# Mutating a nanobody against a cell wall biosynthesis glycosyltransferase

Target, a cell wall biosynthesis glycosyltransferase from Pseudomonadota: MIDVIIPCYNAENTLLRSVQSALNQAELGKIWLIDDSSTDRTFELMLSLKKQFPKKICIEQMPKNGGVAKARNWGALQSEAEIIAFLDADDAYEPQALQVAQAVMDFCPDVSLVRLDLKPVGIAEKICHASSI

Starting nanobody, numbered sequentially along the chain: QVQLVETGGGLVQAGGSLRLSCATSGFTLSDDDAGWYRQAPGKERELVASIYFGGQTLYADSVKGRFTISRDNAKNTISLEMNSLKPDDTAVYYCNIWRVRNPDEDNWGQGTQVTVSS

In silico complex, binder last:
């Protein structure tokens, strides 16, 4: 099972598509929605999604806007999953993205933690970040 | 008390269309989040379509492009237009409204049966 970390900042118009793409993954554990002190209706949408998918969606809120890297790190610290994938709140996974990521992680066991937002965190991050732009 | 009444089900041949309606009472529908779910015999209830505040929608992959959810606040109704129906769409269909509700679970009506013959 793979947990997905979605850092969210002012994503009221894009978050739904991102969350749905993660929900469609068979390998999905939990989705961690990390609000980075949004000022639009992003947090209201996160609450609505949690009510609809209470077993799949977890919510955290940063005390102030600290940037995407801090939100990703906070989400990763909350997850107890062996494998963590990141998804931007304005991006979406391709079908079977997490299945492919799981297969890559099984082949390359030293690529087990994906927390960096700047540059390659292994083959799995490339697959998870390269989903449909 | 919030009450939900689903209507518009029936028997239809494959390729046909139906329009389901969910009448709500006990409050005035406004910018509420709502959804249509279905349950086939021996299966768990599954999401079919959702509509969120501001009109954003989410569809199950199995119905995307064929079903359309809508909300009419003036009529206090939530509708599901179902086109190109398939035998696999056979189920009892339920609506639910959750954004302005307390999380008291199970604001489910009796549902409406949709049967698609091949």
């Amino acid at each position: 099972m793979i947990d997905v970390i979605i850092p969210c900042y002012n994503a009221e118009n894009t978050l739904l598509r991102s969350v749905q793409s993660a929900l469609n993954q068979a390998e999905l554990g939990k989705i961690w929605l990390i609000d980075d002190s949004s000022t639009d209706r992003t947090f209201e949408l996160m609450l609505s999604l949690k009510k609809q998918f209470p077993k799949k969606i977890c919510i955290e809120q940063m005390p102030k806007n600290g940037g995407v890297a801090k939100a990703r790190n906070w989400g990763a610290l909350q997850s107890e999953a062996e494998i963590i994938a990141f998804l931007d709140a304005d991006d979406a996974y391709e079908p079977q993205a997490l299945q492919v990521a799981q297969a890559v992680m099984d082949f390359c066991p030293d690529v087990s933690l994906v927390r960096l937002d700047l540059k390659p965190v292994g083959i799995a991050e490339k697959i998870c970040h390269a989903s449909s732009i | 008390q919030v009450q939900l009444v689903e209507t518009g089900g029936g028997l239809v041949q494959a390729g046909g269309s139906l329009r389901l309606s969910c009448a709500t009472s006990g409050f005035t529908l406004s910018d509420d989040d709502a959804g249509w779910y279905r349950q086939a015999p021996g299966k768990e209830r599954e999401l079919v379509a959702s509509i969120y505040f501001g009109g954003q929608t989410l569809y199950a992959d199995s119905v995307k492009g064929r079903f359309t959810i809508s909300r009419d606040n003036a009529k206090n109704t939530i509708s599901l237009e179902m086109n190109s129906l398939k035998p696999d769409d056979t189920a009892v269909y339920y609506c639910n409204i959750w954004r302005v509700r307390n999380p008291d679970e199970d604001n489910w009506g009796q549902g409406t049966q949709v049967t698609v013959s091949s």

All structures and binding changes here were predicted by computation, not observed in experiments.

## 1. D33V and Y52F

The D33V/Y52F mutant was predicted to be a stronger binder than the starting nanobody and became the incumbent. In CDR1, V33 packed against target S48, where aspartate had made a hydrogen bond. In CDR2, F52 kept the tyrosine's packing on target L16, L45, S48 and L49 but lost touch with Q52. Less polar side chains plausibly suited this leucine-rich helical surface, though neither mutation was tested alone.

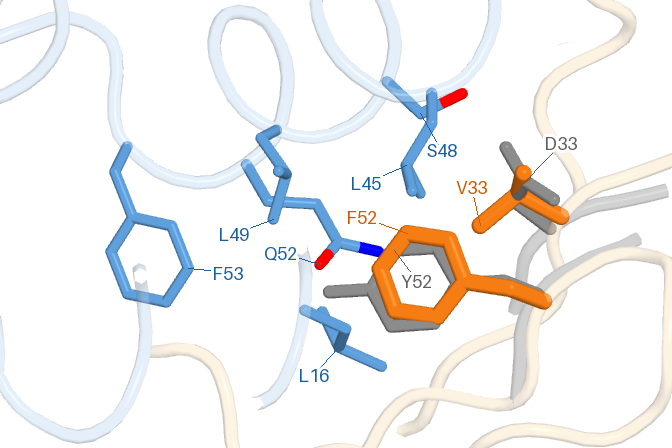
Y52F and D33V beside target L16, L45, S48, L49 and Q52, with old side chains gray, new ones orange and target residues blue. Throughout, dashed lines are the polar contacts of just the one model drawn; the text goes by what most predictions agree on, which may be fewer bonds.

## 2. V33A and V100F

Carrying V33A and V100F, the binder fell far short of the incumbent in predicted binding. A33 only grazed target S48 and Q52, while F100 in CDR3 lay against target E44, as valine had. Alanine may have been too small, or the ring too bulky. The incumbent stayed.

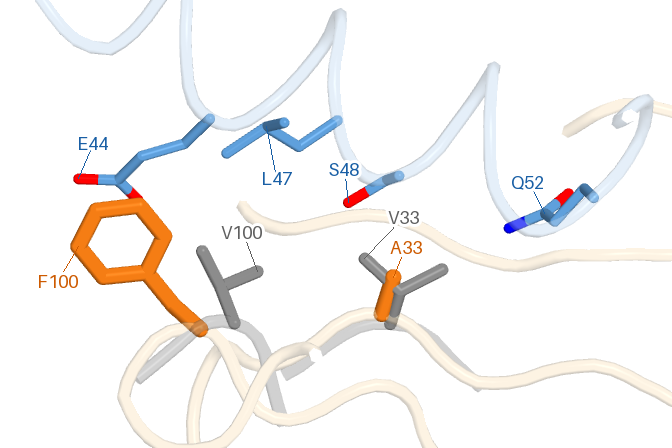
V100F and V33A near target E44, L47, S48 and Q52.

## 3. S50K and F52Y

The computed effect of S50K with F52Y was a large reduction in binding. The mutant could not be placed reliably on the target, so its contacts are unknown. In the incumbent, CDR2's S50 hydrogen-bonded to target Q52, and a long, charged lysine may not have fitted there.

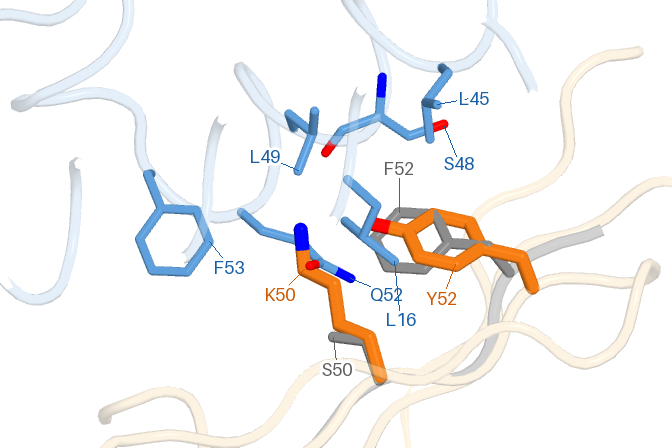
F52Y and S50K, overlaid on the incumbent's pose, near target L16, L45, L49 and Q52.

## 4. L58H and W98S

For L58H with W98S, the predicted result was a heavy loss relative to the incumbent, again without a dependable binding mode. CDR2's L58 had rested on target L16 and F53, and CDR3's W98 on target L47, S48 and K51. Making both more polar probably removed too much hydrophobic packing.

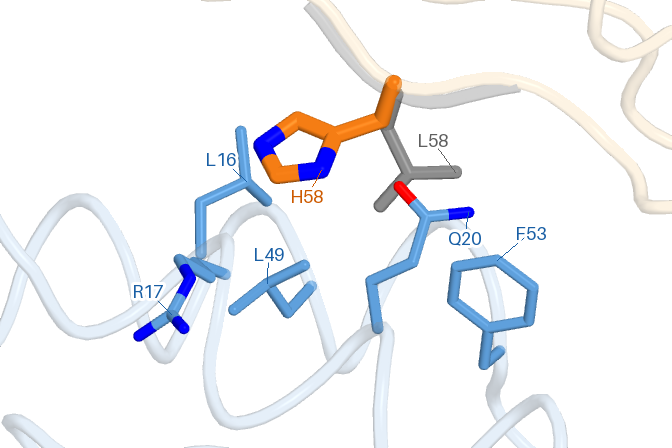
L58H, overlaid on the incumbent's pose, near target L16, Q20, L49 and F53.

## 5. F52Y and Q56T

F52Y with Q56T greatly weakened predicted binding. Y52 kept the ring's packing and recovered its hydrogen bond to target Q52. In CDR2, T56 still touched target L16 but lost glutamine's hydrogen bond to the target E12 backbone, and binder D31 lost its backbone bond to target R41. The restored bond evidently did not compensate.

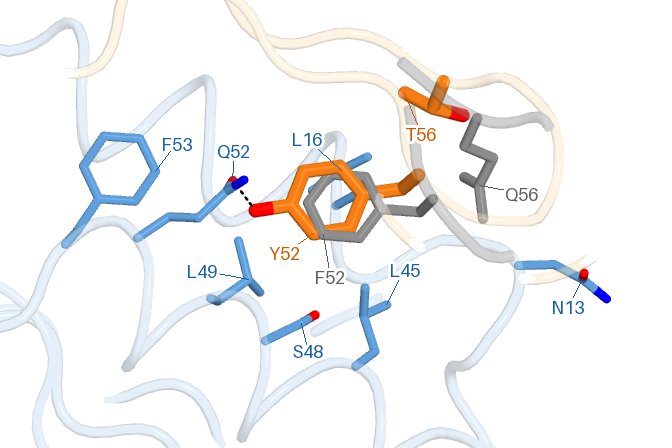
F52Y and Q56T near target N13, L16, L45 and Q52.

## 6. F53E, W98H, R101Y and D106F

Set against the incumbent, the F53E/W98H/R101Y/D106F mutant was a far weaker binder in the prediction, and its pose shifted. CDR2's F53 had packed on target R41, E44 and L45, whereas glutamate held no lasting contact. H98 traded tryptophan's broad packing for a hydrogen bond to target S48.

In CDR3, Y101 removed a like-charge pairing with target R41 and packed on R41 and E44, while F106 stayed against target K51 without the salt bridge. The lost packing and charge pair probably outweighed any gains.

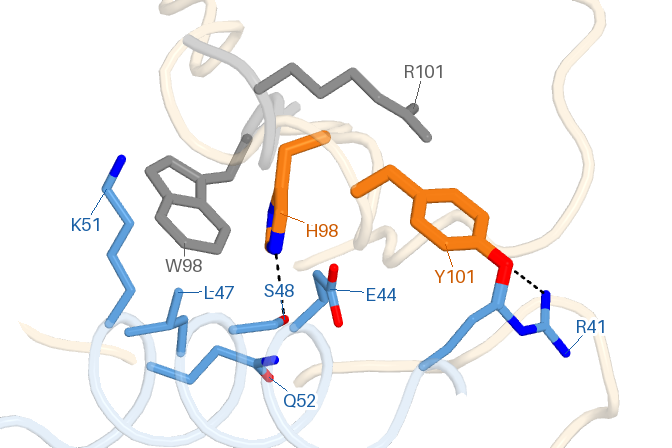
W98H and R101Y near target R41, E44, S48 and K51.

## 7. S30D and V100P

With S30D and V100P, the binder was predicted to outperform the incumbent, and it took over. CDR1 position 30 made no stable target contact before or after. P100 packed on target E44 as valine had, but neighboring R101 gained packing and a salt bridge there, and binder F52 reached target Q52. Proline may have stiffened CDR3 in a useful shape, although S30D could also have contributed.

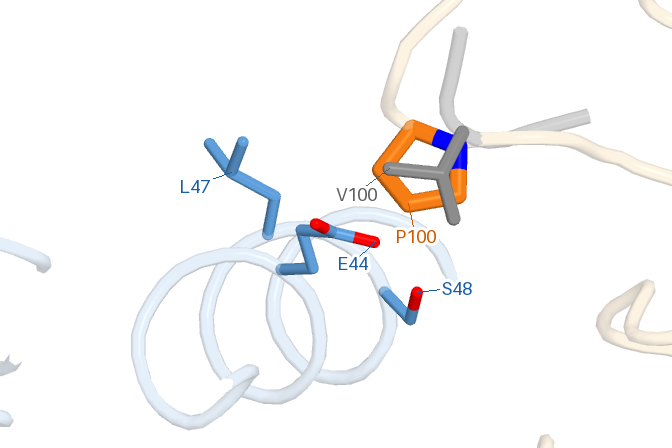
V100P near target E44, L47 and S48.

## 8. D31R, F52I, Y59S and D106S

The modelled effect of D31R, F52I, Y59S and D106S together was a steep reduction in binding. R31 replaced a salt bridge to target R41 with a backbone hydrogen bond, and S106 gave up the salt bridge to target K51. I52 reached only target L45, and CDR2's S59 lost the backbone hydrogen bond to target Q20. Both charge pairing and hydrophobic coverage suffered, so no single mutation can be blamed.

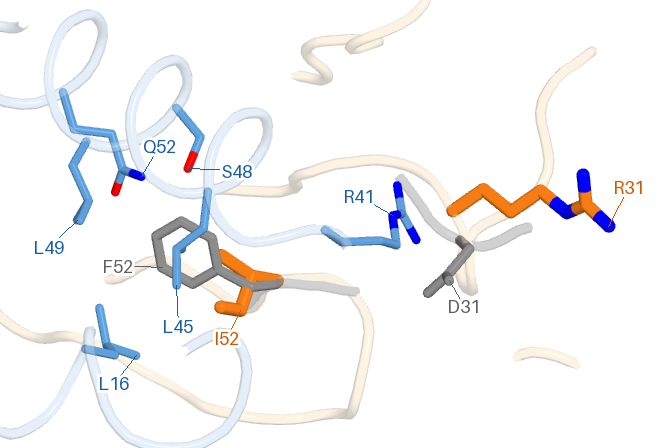
F52I and D31R near target L16, R41, L45 and L49.

## 9. L58Y and Y59S

For L58Y with Y59S, predicted binding came out roughly level with the incumbent, which was retained. Y58 kept leucine's contact with target F53 and exchanged target L16 for Q20, while S59 hardly reached Q20. This edge seemed tolerant, though the new ring may have offset the lost backbone bond.

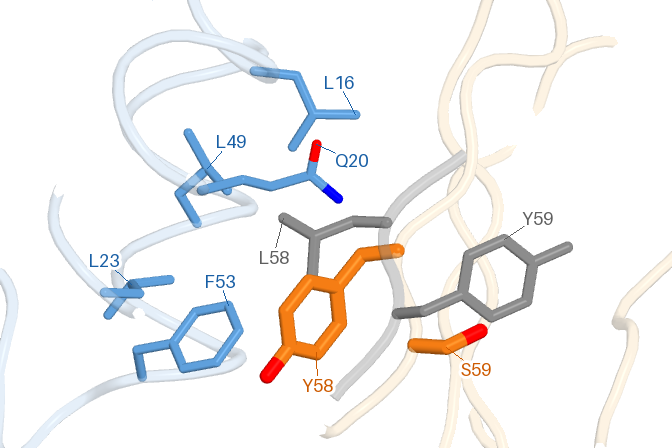
L58Y and Y59S near target L16, Q20 and F53.

## 10. L29S, A34P, G55D and R99N

L29S, A34P, G55D and R99N together improved predicted binding, giving a new incumbent. These positions, spread over all three CDRs, had no persistent target contact before or after. Elsewhere, binder F53 moved from target E44 to E12 and framework D61 reached target N24, while binder F52 lost target L49 and binder Q56 lost target L16. The contacts do not explain the gain, which may have come from altered loop shape or charge.

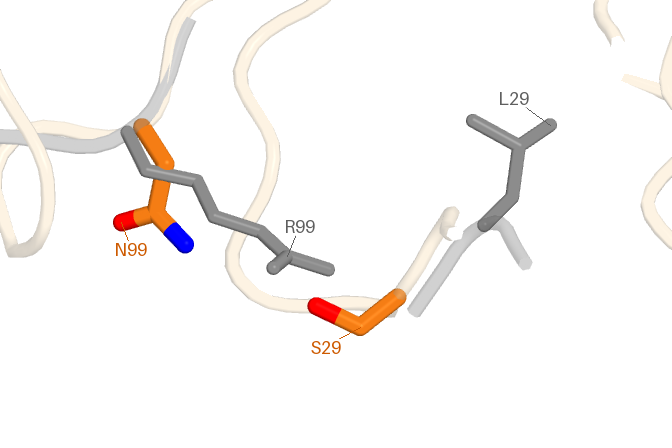
L29S and R99N, with no target residue close enough to be drawn.

## 11. F52Y and P100I

Compared with the incumbent, the F52Y/P100I mutant was expected to bind far more weakly. Y52 again kept its packing and added a hydrogen bond to target Q52. I100 touched target E44 and S48, where proline had touched E44 and L47. Binder W98 also lost target L47, and R101 stopped packing on target E44, suggesting that proline had helped arrange CDR3.

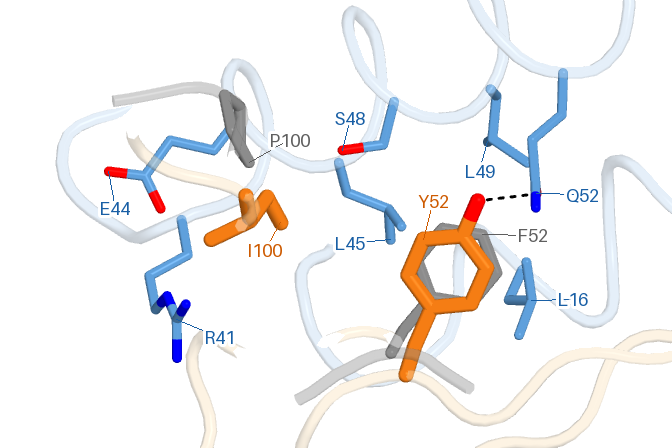
F52Y and P100I near target L16, E44, L45, S48 and Q52.

## 12. F52V, F53R, L58Y and R101T

The binder carrying F52V, F53R, L58Y and R101T badly underperformed the incumbent in the prediction, with no trustworthy placement on the target. It lacked both CDR2 phenylalanines and the arginine that had paired with target E44. Since L58Y had been tolerated in mutant 9, the other mutations were likelier causes.

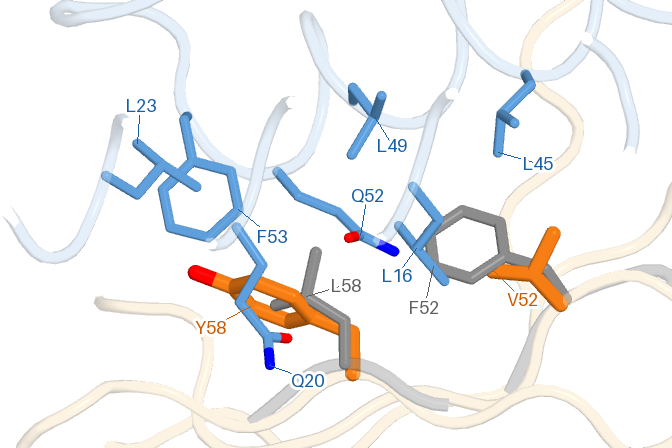
F52V and L58Y, overlaid on the incumbent's pose, near target L16, Q20, L45 and F53.

## 13. F52I and Y59V

The predicted effect of F52I with Y59V was a reduction in binding, though less severe than mutant 12's. I52 held target L16 and L45 but lost S48 and Q52. V59 preserved the hydrogen bond to target Q20, which used the binder's main chain. That points to the missing ring at 52 as the likelier cost.

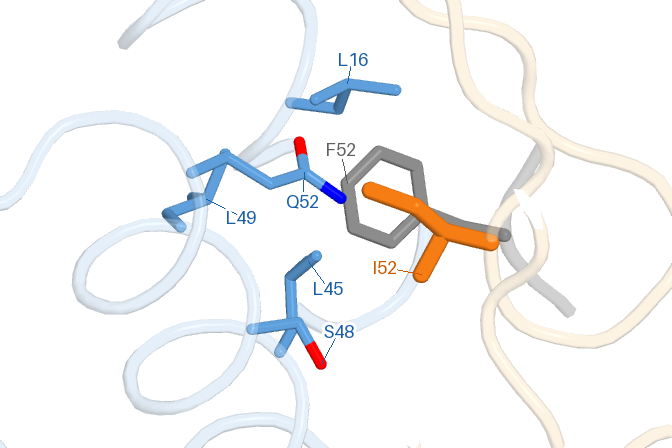
F52I near target L16, L45, S48 and Q52.

## 14. V33P and F52V

For V33P with F52V, the computed result was a large loss of binding. P33 scarcely met target S48, where valine had packed, and V52 retained only target L45. Both side chains were apparently too short to cover the helix face.

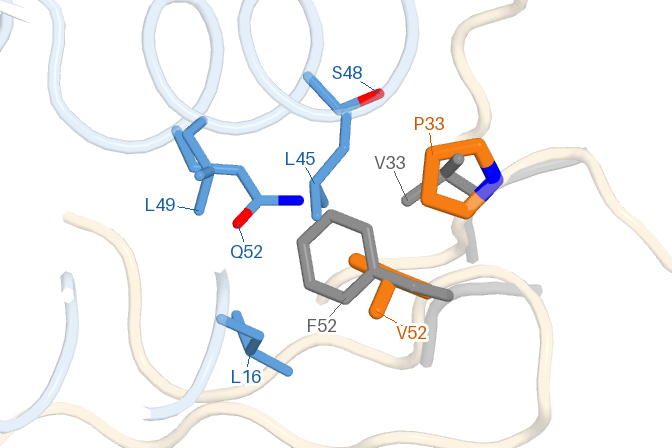
F52V and V33P near target L16, L45, S48 and Q52.

## 15. F52M and F53D

F52M with F53D sharply weakened predicted binding. M52 touched target L16 and L49 but gave up L45, S48 and Q52. D53 stayed against target L45 and formed a salt bridge with R41, but it also put a negative charge near target E12. With acidic and basic target residues both nearby, a neutral ring probably suited position 53 better.

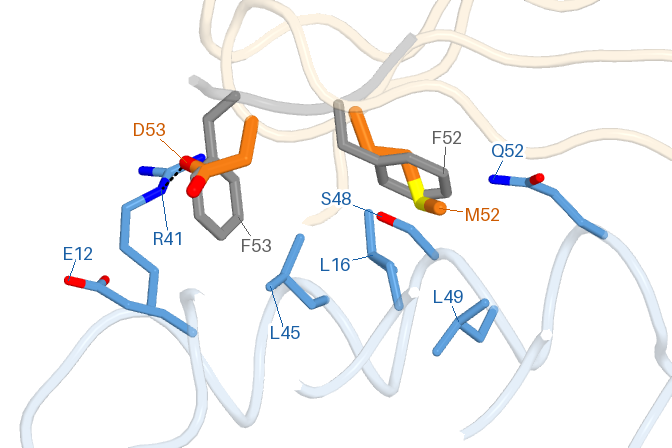
F52M and F53D near target E12, L16, R41, L45 and L49.

## 16. F52L and Y59N

Against the incumbent, the F52L/Y59N mutant was a much weaker predicted binder. Like isoleucine in mutant 13, L52 reached only target L16 and L45. N59 kept the backbone bond to target Q20, while binder D61 lost target N24. The missing ring probably mattered again, but the contacts do not clearly explain the larger drop.

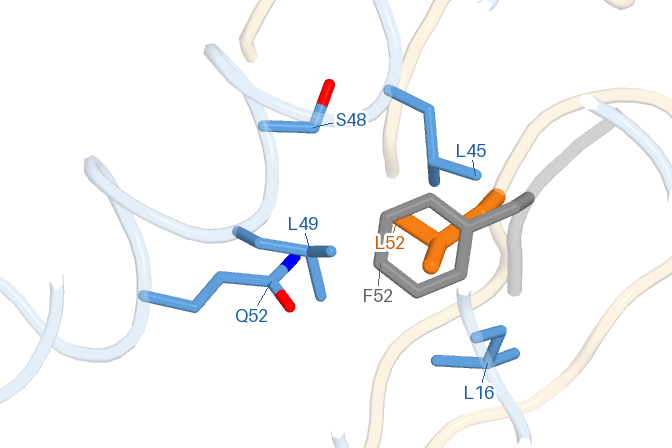
F52L near target L16, L45, S48 and Q52.

## What this target wants from a binder

The best design was mutant 10, predicted to bind far better than the starting nanobody, with a confidently modelled interface. It carried L29S, S30D, D33V, A34P, Y52F, G55D, R99N and V100P.

Final sequence: QVQLVETGGGLVQAGGSLRLSCATSGFTSDDDVPGWYRQAPGKERELVASIFFGDQTLYADSVKGRFTISRDNAKNTISLEMNSLKPDDTAVYYCNIWNPRNPDEDNWGQGTQVTVSS

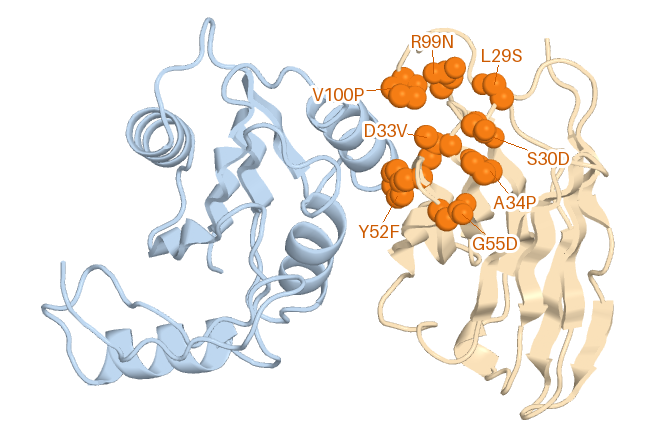
The final complex, with the target pale blue, the binder pale orange and side chains that differ from the start as orange spheres.

The predictions favored an aromatic center on the binder: F52 over target L16, L45, S48 and Q52, F53 against target E12, R41 and L45, and W98 on target L47, S48 and K51. Beside it, they favored valine at 33 against target S48 and proline at 100 against target E44 and L47.

Around that center, they favored keeping the salt bridges from binder D31, R101 and D106 to target R41, E44 and K51, respectively. The same went for the hydrogen bonds from binder S50 to target Q52 and from binder Q56 to the target E12 backbone. Binder positions 58 and 59 looked more forgiving, accepting tyrosine and serine as a pair.

Mutations always came in groups, so these preferences are inferences. The predictions argued against aliphatic residues or tyrosine at binder position 52, charge at 53, smaller polar residues at 98, and alanine or proline at 33. They repeatedly disfavored giving up broad ring packing, even when a hydrogen bond or salt bridge came in exchange.